# Sequential side-chain replacements in a nanobody against an ArsR-type domain

The most distinctive residue of this site is a histidine, an aromatic side chain that can also hydrogen-bond, with greasy helix surface on one side and a glutamate close by in sequence on the other. It belongs to an HTH arsR-type domain-containing protein from Alphaproteobacteria, possibly shown here as a single domain. ArsR-family proteins are typically DNA-binding transcriptional regulators. The binder is a nanobody. Structures and binding effects alike are computed estimates, and only experiment could confirm them.

Target sequence: MNASAAAKVFAELGNETRLAVLLLLIRSGKEGLSIADIQSHLEIPLSTLSFHIQALAGADLIERERHGRMVMCRPNFDVLNEAVTYLKRECCVGVPARRRQAAE

Starting nanobody: DVQLQASGGGSVQAGGSLRLSCVASQNIFEFWTMGWYRQVPGSQRERVALIVFFLILYAGSVEGRFTISRDNAKNSIYLQMNNLKPEDSAVYYCRAKSRDEYWGQGTQVTVSS

Predicted structure:
Amino acid sequence: MNASAAAKVFAELGNETRLAVLLLLIRSGKEGLSIADIQSHLEIPLSTLSFHIQALAGADLIERERHGRMVMCRPNFDVLNEAVTYLKRECCVGVPARRRQAAE
Amino acid sequence: DVQLQASGGGSVQAGGSLRLSCVASQNIFEFWTMGWYRQVPGSQRERVALIVFFLILYAGSVEGRFTISRDNAKNSIYLQMNNLKPEDSAVYYCRAKSRDEYWGQGTQVTVSS
């Protein structure tokens, strides 16, 4: 994951509603949730929810799969893990190792 | 199957306060969407407030006056209603949403001018 991709992940997660959507998907299990199920949880306008879903998908934080007339959403754990790993790696490149011990 | 018991309704004059409680029959979790809804006869039930994780959403008409809170240790959610207005008069229902949806029995709130 490069710096641009990591920045986009964190930018999109900086919204409380989008973060709550992602957390719902994480806790929903491997099947994920349909967009209708997510809307039933939050009861926000479908256009508002679709905007958040598109933002998450644009950062590759979720995968969407059409199952008939339903769209199932699932979290992309690989992308999430890569973004967190990027921060841990890049934040300490120019810092002596002994200072990293204090930071952990 | 979750059972929800709402209580704390009553009559109060405009400007007054009430605190509603809703107790669940089993543990509630951070990823469950818990909420308060209200209904005036002849109208559809409307969302007043909900909470899931750290996210709290209010209806615009109650924002700044009502506060939802959650106490998972007591399997409960609450609605603190301050500066009550006659238009807040309704039957108030609590809701729990996981994969399934559960509703409590209503509690009547009546605000007189």
């Amino acid at each position: 994951m490069n710096a641009s991709a990591a920045a986009k992940v964190f930018a999109e997660l900086g919204n409380e509603t989008r973060l709550a959507v992602l957390l719902l998907l994480i806790r929903s299990g491997k099947e994920g949730l349909s967009i209708a199920d997510i809307q039933s949880h939050l009861e926000i306008p479908l256009s508002t929810l679709s905007f958040h879903i598109q933002a998450l998908a644009g950062a590759d934080l979720i995968e969407r799969e059409r199952h008939g007339r339903m769209v199932m959403c699932r979290p992309n754990f690989d992308v999430l893990n890569e973004a967190v790993t990027y921060l841990k790696r890049e934040c300490c490149v120019g810092v002596p190792a002994r200072r990293r011990q204090a930071a952990e | 199957d979750v059972q929800l018991q709402a209580s704390g309704g009553g009559s109060v004059q405009a400007g007054g306060s009430l605190r509603l409680s809703c107790v669940a029959s089993q543990n509630i979790f951070e990823f469950w969407t818990m909420g308060w809804y209200r209904q005036v006869p002849g109208s559809q039930r409307e969302r007043v407030a909900l909470i899931v994780f750290f996210l709290i959403l209010y209806a615009g008409s109650v924002e700044g006056r009502f506060t939802i809170s959650r106490d998972n240790a007591k399997n409960s959610i609450y609605l603190q209603m301050n500066n009550l207005k006659p238009e807040d008069s309704a039957v108030y229902y609590c809701r729990a949403k996981s994969r399934d949806e559960y509703w409590g029995q209503g509690t009547q709130v009546t605000v007189s001018s």

Residues are numbered sequentially along each chain. The histidine is target His41. In the starting model, binder Thr33 (CDR1) hydrogen-bonds to it, Lys97 (CDR3) packs against it, and the backbone of Ser98 (CDR3) bonds to it. Binder Phe53, Phe54 and Leu55 (CDR2) cover target Leu19, Ala20, Leu23 and Leu24, while binder Tyr37 (framework) and Arg95 (CDR3) engage target Glu43. This nanobody is the first reference; each candidate is compared with the reference of its moment and replaces it only if predicted to be better.

## Candidate 1: Lys97Thr and Ser98Thr

Carrying Lys97Thr and Ser98Thr, the binder is predicted to attach far less firmly to the target, and the reference stays. Both positions are in CDR3. In the reference, Lys97 lies against target Ser40 and His41, and the Ser98 backbone bonds to His41. The model gives the variant no reliable placement, so its new contacts cannot be read. Losing the long, charged lysine may contribute, but the pair does not separate the two effects.

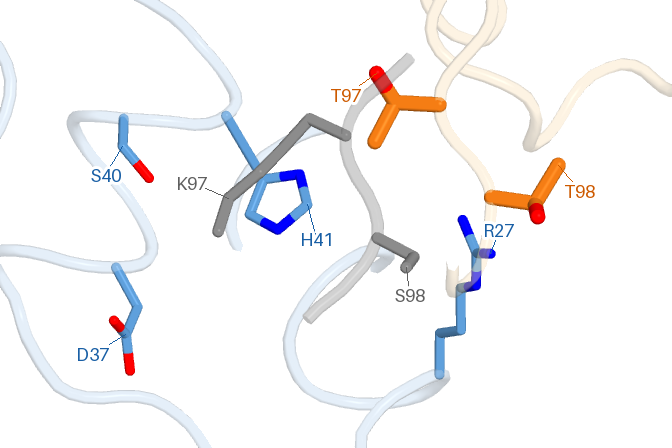
Close-up of Lys97Thr and Ser98Thr near target Arg27, Ser40 and His41, with old side chains gray, new ones orange and target residues blue. Each close-up shows one of several predicted models, with close polar atoms joined by dashes; the description keeps to bonds found in a majority of the models.

## Candidate 2: Phe53Val and Lys97His

After Phe53Val and Lys97His, the binder is predicted to bind more loosely, and neither replacement is kept. Phe53, in CDR2, packs on target Leu23 and Leu24; Lys97 again covers Ser40 and His41. The variant's pose is too uncertain to show what succeeds these contacts. Valine is still greasy but smaller than phenylalanine, so it probably fills less of the leucine surface. How much the histidine matters remains open.

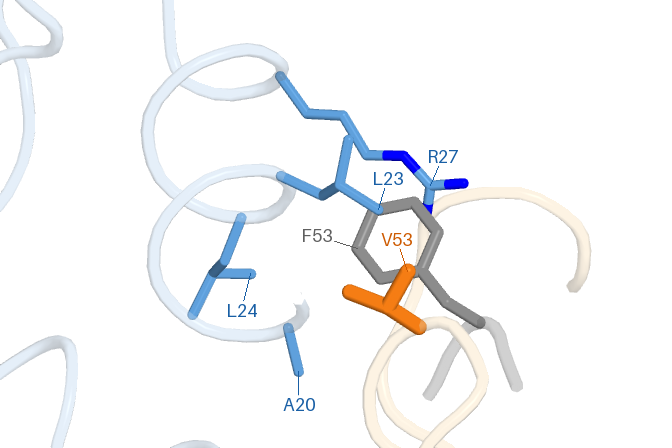
Close-up of Phe53Val near target Ala20, Leu23, Leu24 and Arg27.

## Candidate 3: Ser98Tyr

Introduced into the binder, Ser98Tyr gives a predicted affinity that is essentially conserved, so the reference is unchanged. The backbone at this CDR3 position keeps its hydrogen bond to target His41. The tyrosine side chain adds a hydrogen bond to the backbone of target Arg27, yet the prediction shows no net benefit. Since the original bond comes from the backbone, it is plausible that the side chain can change without breaking it.

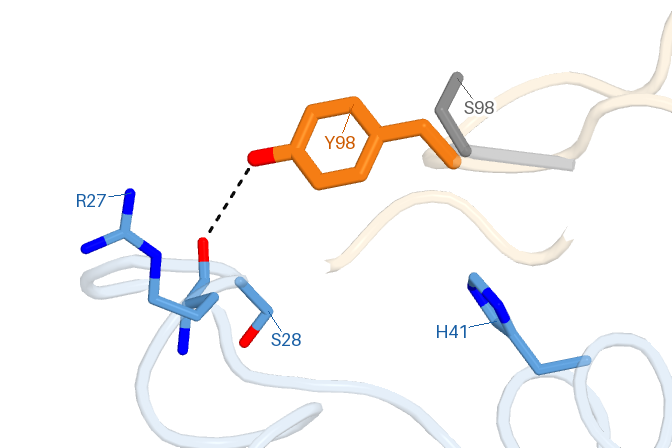
Close-up of Ser98Tyr near target Arg27, Ser28 and His41.

## Candidate 4: Arg95Gly

Carrying Arg95Gly, the binder is predicted to attach more firmly to the target, and this variant becomes the reference. Arg95, in CDR3, had hydrogen-bonded to target Ser40 and formed a salt bridge with Glu43; Gly95 makes no steady contact. Elsewhere, the Phe29 backbone gains a bond to target Arg27, and Trp32 packs on Leu24 and Arg27. Phe31, Thr33 and Arg47 each lose a contact. These exchanges do not clearly explain why giving up a salt bridge should help.

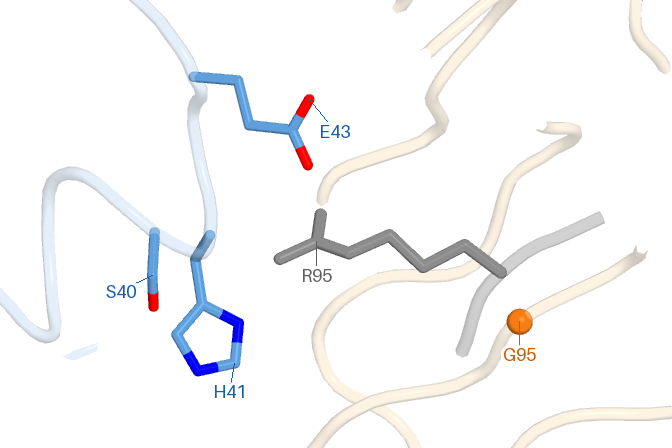
Close-up of Arg95Gly near target Ser40, His41 and Glu43.

## Candidate 5: Ser98Leu and Arg99Lys

After Ser98Leu and Arg99Lys, the binder is predicted to bind much more loosely, and the Gly95 reference stands. Both residues are in CDR3. Leu98 retains the backbone bond to target His41. Lys99 keeps the salt bridge with target Glu31 but loses the side-chain hydrogen bonds that Arg99 makes to the backbone of Ser28 and Gly32. Lysine matches arginine's charge but has fewer hydrogen-bonding groups, which may be part of the cost; Leu98 could also contribute.

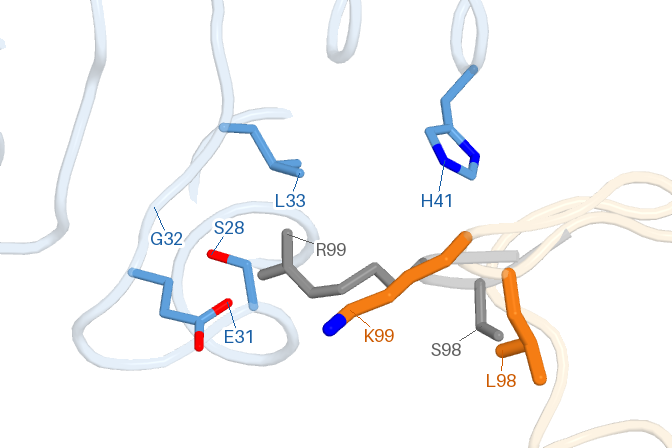
Close-up of Arg99Lys and Ser98Leu near target Ser28, Glu31, Gly32, Leu33 and His41.

## Candidate 6: Thr33Glu and Leu57Phe

Introduced into the binder, Thr33Glu and Leu57Phe give a predicted affinity that is severely compromised, and both are dropped. Thr33, in CDR1, hydrogen-bonds to target His41, whereas Leu57, in CDR2, only grazes Leu42 and Ile44. No dependable pose emerges for the variant. Glutamate puts a larger, charged group where a small neutral one had served, which may disturb the histidine contact, though the phenylalanine cannot be cleared of blame.

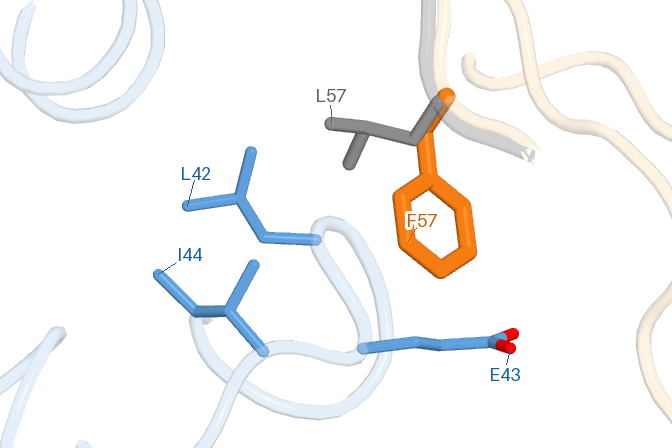
Close-up of Leu57Phe, laid onto the earlier design's pose, near target Leu42, Glu43 and Ile44.

## Candidate 7: Phe53Tyr and Leu55Phe

Carrying Phe53Tyr and Leu55Phe, the binder is predicted to attach far less firmly to the target, and the reference holds. In CDR2, Phe53 now packs on target Leu23, Leu24 and Arg27, and Leu55 on Ala20. The variant has no trustworthy placement from which to read replacement contacts. The larger phenylalanine may suit the small alanine surface poorly, but tyrosine's added polarity is an equally possible cause.

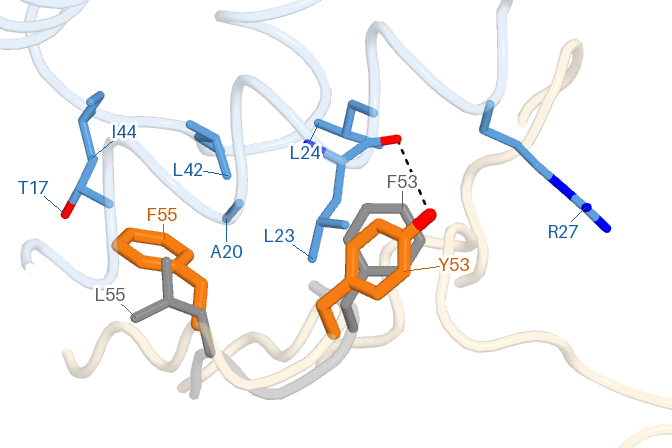
Close-up of Phe53Tyr and Leu55Phe near target residues including Thr17, Ala20, Leu23, Leu24 and Arg27.

## Candidate 8: Lys97Gln

After Lys97Gln, the binder is expected to bind much more loosely, and lysine is retained. In this reference, the CDR3 lysine hydrogen-bonds to the backbone of target Ser40, packs on His41 and forms a salt bridge with Glu43. The glutamine variant settles into no convincing pose. Here the replacement stands alone, so the predicted loss belongs to it. Glutamine is polar but uncharged and cannot form that salt bridge, a likely reason for the drop.

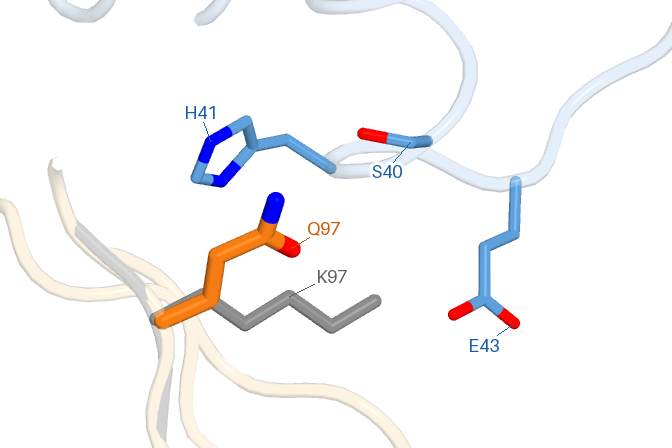
Close-up of Lys97Gln, laid onto the earlier design's pose, near target Ser40, His41 and Glu43.

## Candidate 9: Phe29Glu and Ser98Thr

Introduced into the binder, Phe29Glu and Ser98Thr give a predicted affinity that is improved, and both pass into the new reference. In CDR1, the Phe29 backbone had bonded to target Arg27; Glu29 makes only slight contact there. In CDR3, Thr98 preserves the backbone bond to His41. Leu57 also gains packing on Leu42. Glutamate's charge is opposite to that of Arg27, which may help, but the pair does not show which replacement matters.

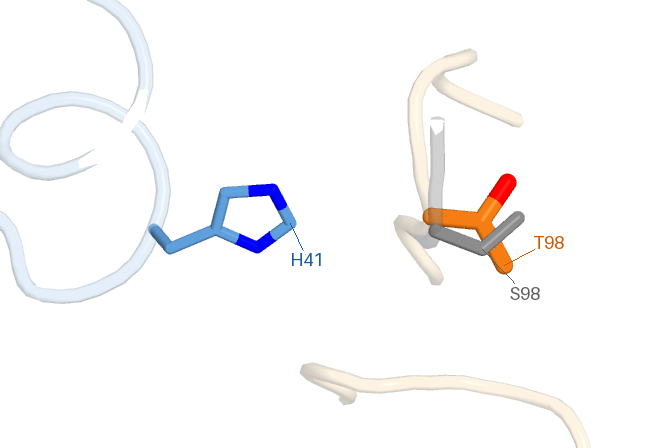
Close-up of Ser98Thr near target His41.

## Candidate 10: Phe53Arg

Carrying Phe53Arg, the binder is predicted to attach far less firmly to the target, and Phe53 remains. This CDR2 phenylalanine packs on target Leu23, Leu24 and Arg27. With arginine, the model finds no pose worth trusting. As the only change, it carries the predicted loss. A positive charge is a poor match for two leucines and is repelled by target Arg27, which probably accounts for much of the effect.

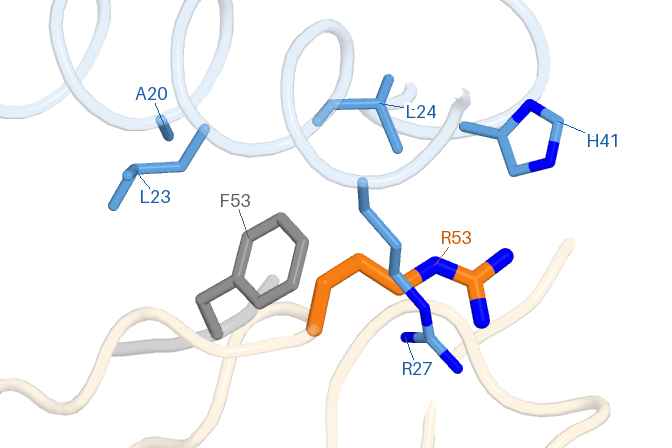
Close-up of Phe53Arg near target Ala20, Leu23, Leu24, Arg27 and His41.

## Candidate 11: Leu57Ile

After Leu57Ile, the binder is predicted to bind about as before, so the reference does not change. Leu57 is in CDR2 and packs on target Leu42; Ile57 does the same. The two side chains are similar in size and equally greasy, so the exchange plausibly leaves this small contact intact.

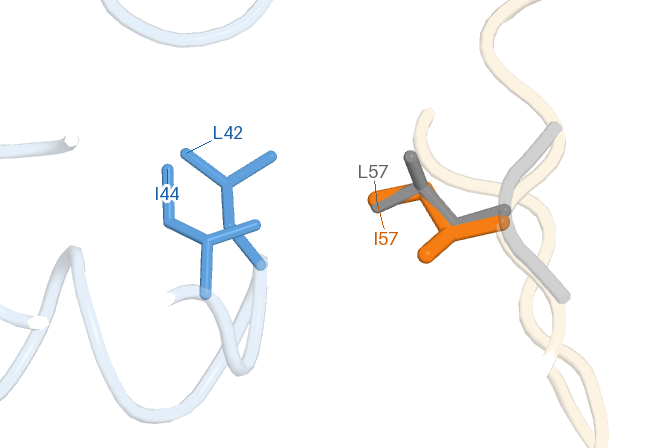
Close-up of Leu57Ile near target Leu42 and Ile44.

## Candidate 12: Phe53Arg and Phe54Ser

Introduced into the binder, Phe53Arg and Phe54Ser give a predicted affinity that is severely compromised, and both are discarded. Phe53 covers target Leu23, Leu24 and Arg27, while its CDR2 neighbor Phe54 packs on Glu16, Leu19 and Leu23. The variant's pose cannot be relied on. Small, polar serine offers little greasy surface, and Arg53 adds charge, so both may weaken the hold on the leucines. The separate cost of serine is unknown.

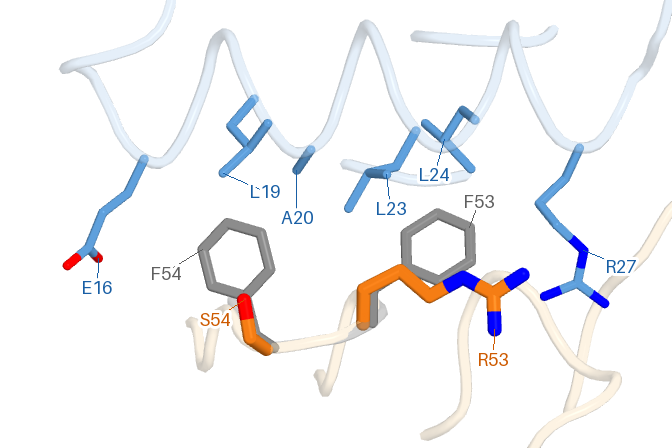
Close-up of Phe53Arg and Phe54Ser, laid onto the earlier design's pose, near target residues including Glu16, Leu19, Leu23 and Arg27.

## Candidate 13: Leu50Tyr

Carrying Leu50Tyr, the binder is predicted to attach less firmly to the target, and leucine stays. Leu50, in CDR2, packs on target Glu43. Tyr50 instead hydrogen-bonds to that glutamate, but Tyr37 loses its own bond there, Val52 its packing on Leu24 and Leu57 its packing on Leu42. Lys97 gains contact with His41. The bulkier tyrosine seems to win one polar contact at the expense of its neighbors.

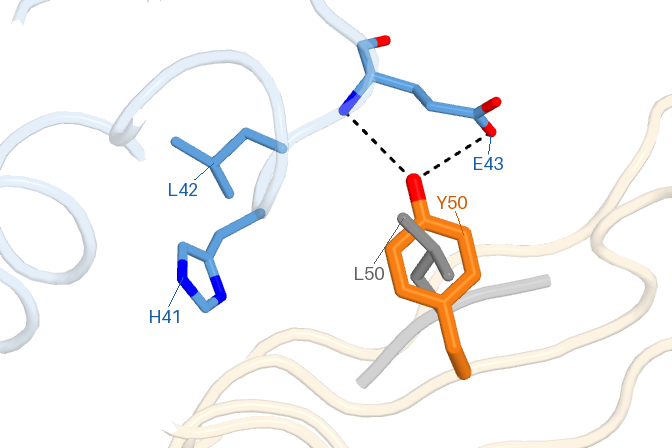
Close-up of Leu50Tyr near target His41, Leu42 and Glu43.

## Candidate 14: Leu50Val and Leu57Phe

After Leu50Val and Leu57Phe, the binder is predicted to bind much more loosely, and neither CDR2 replacement is carried forward. Val50 loses the steady contact with target Glu43, while Phe57 keeps Leu42 and adds Glu43. The Glu29 backbone gains a bond to Arg27. Against this, Tyr37 loses its bond to Glu43, Val52 its packing on Leu24 and Lys97 its bond to the Ser40 backbone. Phenylalanine's extra bulk may upset this arrangement, but valine's share is unresolved.

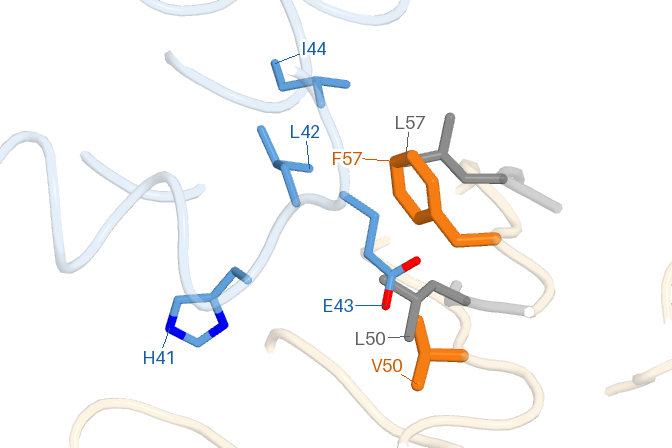
Close-up of Leu57Phe and Leu50Val near target His41, Leu42, Glu43 and Ile44.

## Candidate 15: Leu50Ala and Gly95Arg

Introduced into the binder, Leu50Ala and Gly95Arg give a predicted affinity that is improved, and the variant becomes the reference. Ala50 makes no steady contact from CDR2. In CDR3, the restored Arg95 bonds to the backbone of target Ser40 and forms a salt bridge with Glu43. Arg47 also gains a salt bridge with Glu43 and a bond to the Leu42 backbone, and Thr33 packs on His41. Lys97 gives up its polar contacts with Ser40 and Glu43. Extra positive charge facing Glu43 may help, though the smaller Ala50 may matter too.

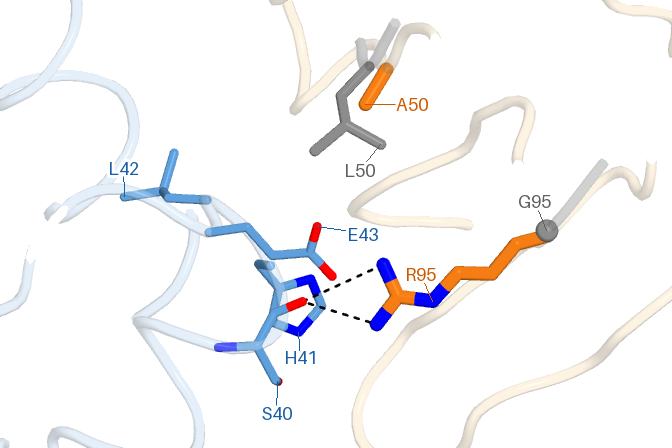
Close-up of Gly95Arg and Leu50Ala near target Ser40, His41, Leu42 and Glu43.

## Candidate 16: Lys97Thr and Arg99Pro

Carrying Lys97Thr and Arg99Pro, the binder is predicted to attach far less firmly to the target, and the reference is kept. In CDR3, Thr97 still packs on target His41 and hydrogen-bonds to it, but no longer reaches Ser40. Pro99 loses everything Arg99 supplied: the salt bridge with Glu31 and the bonds to the backbone of Ser28 and Gly32. Thr33 also loses its bond to His41. Proline's uncharged side chain cannot replace those polar contacts, a likely but not isolated cause.

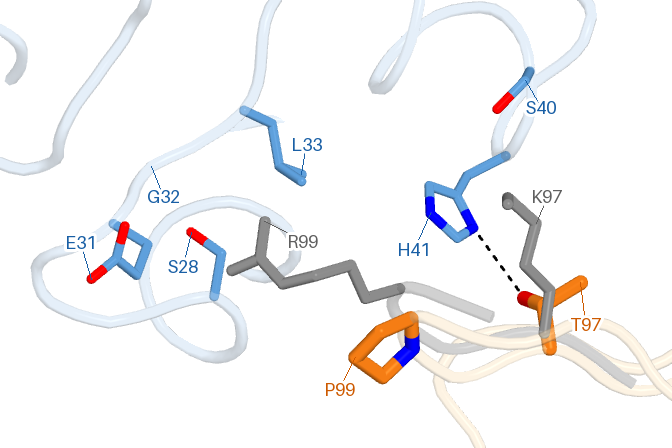
Close-up of Arg99Pro and Lys97Thr near target Ser28, Glu31, Gly32, Ser40 and His41.

## Candidate 17: Phe53Tyr and Lys97Arg

After Phe53Tyr and Lys97Arg, the binder is expected to bind much more loosely, and the reference stands. In CDR2, Tyr53 still packs on target Leu23, Leu24 and Arg27. In CDR3, Arg97 packs on His41 and bonds to Ser40. The visible losses are Phe54's packing on Ala20 and Arg95's bond to the Ser40 backbone. They seem modest beside so large a predicted drop, which the contacts do not fully explain.

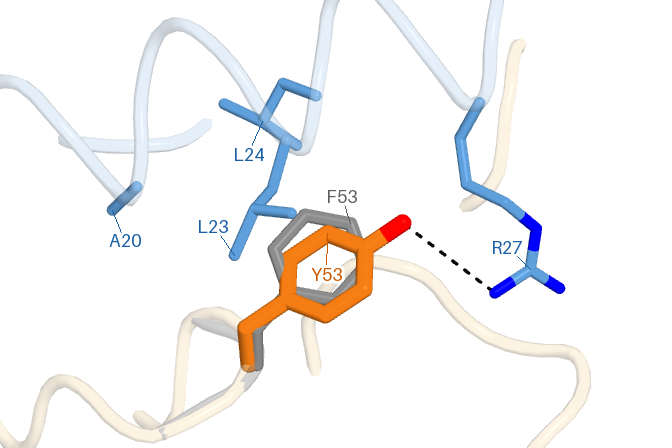
Close-up of Phe53Tyr near target Ala20, Leu23, Leu24 and Arg27.

## Final design and what the target favors

The overall best is the Ala50, Arg95 variant of candidate 15. It differs from the starting nanobody by Phe29Glu, Leu50Ala and Ser98Thr, and is predicted to bind far better, with a confidently modelled interface.

Final nanobody: DVQLQASGGGSVQAGGSLRLSCVASQNIEEFWTMGWYRQVPGSQRERVAAIVFFLILYAGSVEGRFTISRDNAKNSIYLQMNNLKPEDSAVYYCRAKTRDEYWGQGTQVTVSS

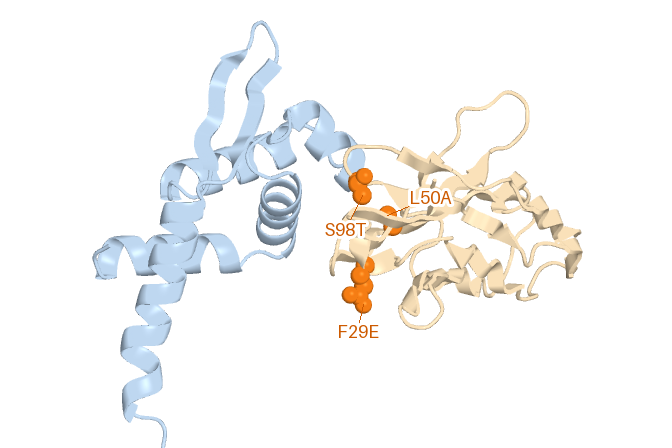
The whole final complex, with the target pale blue, the binder pale orange and the side chains that differ from the start shown as orange spheres.

The predictions favor a greasy CDR2 surface against target Leu19, Ala20, Leu23 and Leu24. Phe53 is its best-tested member: arginine alone is strongly disfavored, and valine and tyrosine appear only in losing pairs. Phe54 and Leu55 are best left greasy, though neither is tested alone. At position 57, leucine and isoleucine serve equally, while phenylalanine appears only in losing pairs.

Around His41, the predictions favor keeping Lys97, since glutamine alone costs much and every other substitute tried there sits in a losing pair. Thr33 is a sensible small, polar partner. Position 98 is more forgiving, probably because its backbone makes the bond: tyrosine is neutral, and threonine belongs to an improved pair.

Arg99 suits Glu31 and the nearby backbone; lysine and proline both accompany large predicted losses. Glu43 appears to welcome positive charge, but position 95 depends on its surroundings: glycine helps beside Leu50, and arginine returns to advantage together with Ala50. At position 50, tyrosine is disfavored and small alanine is acceptable in that pairing. The chief things to avoid are charge among the leucines and the loss of the basic side chains at positions 97 and 99.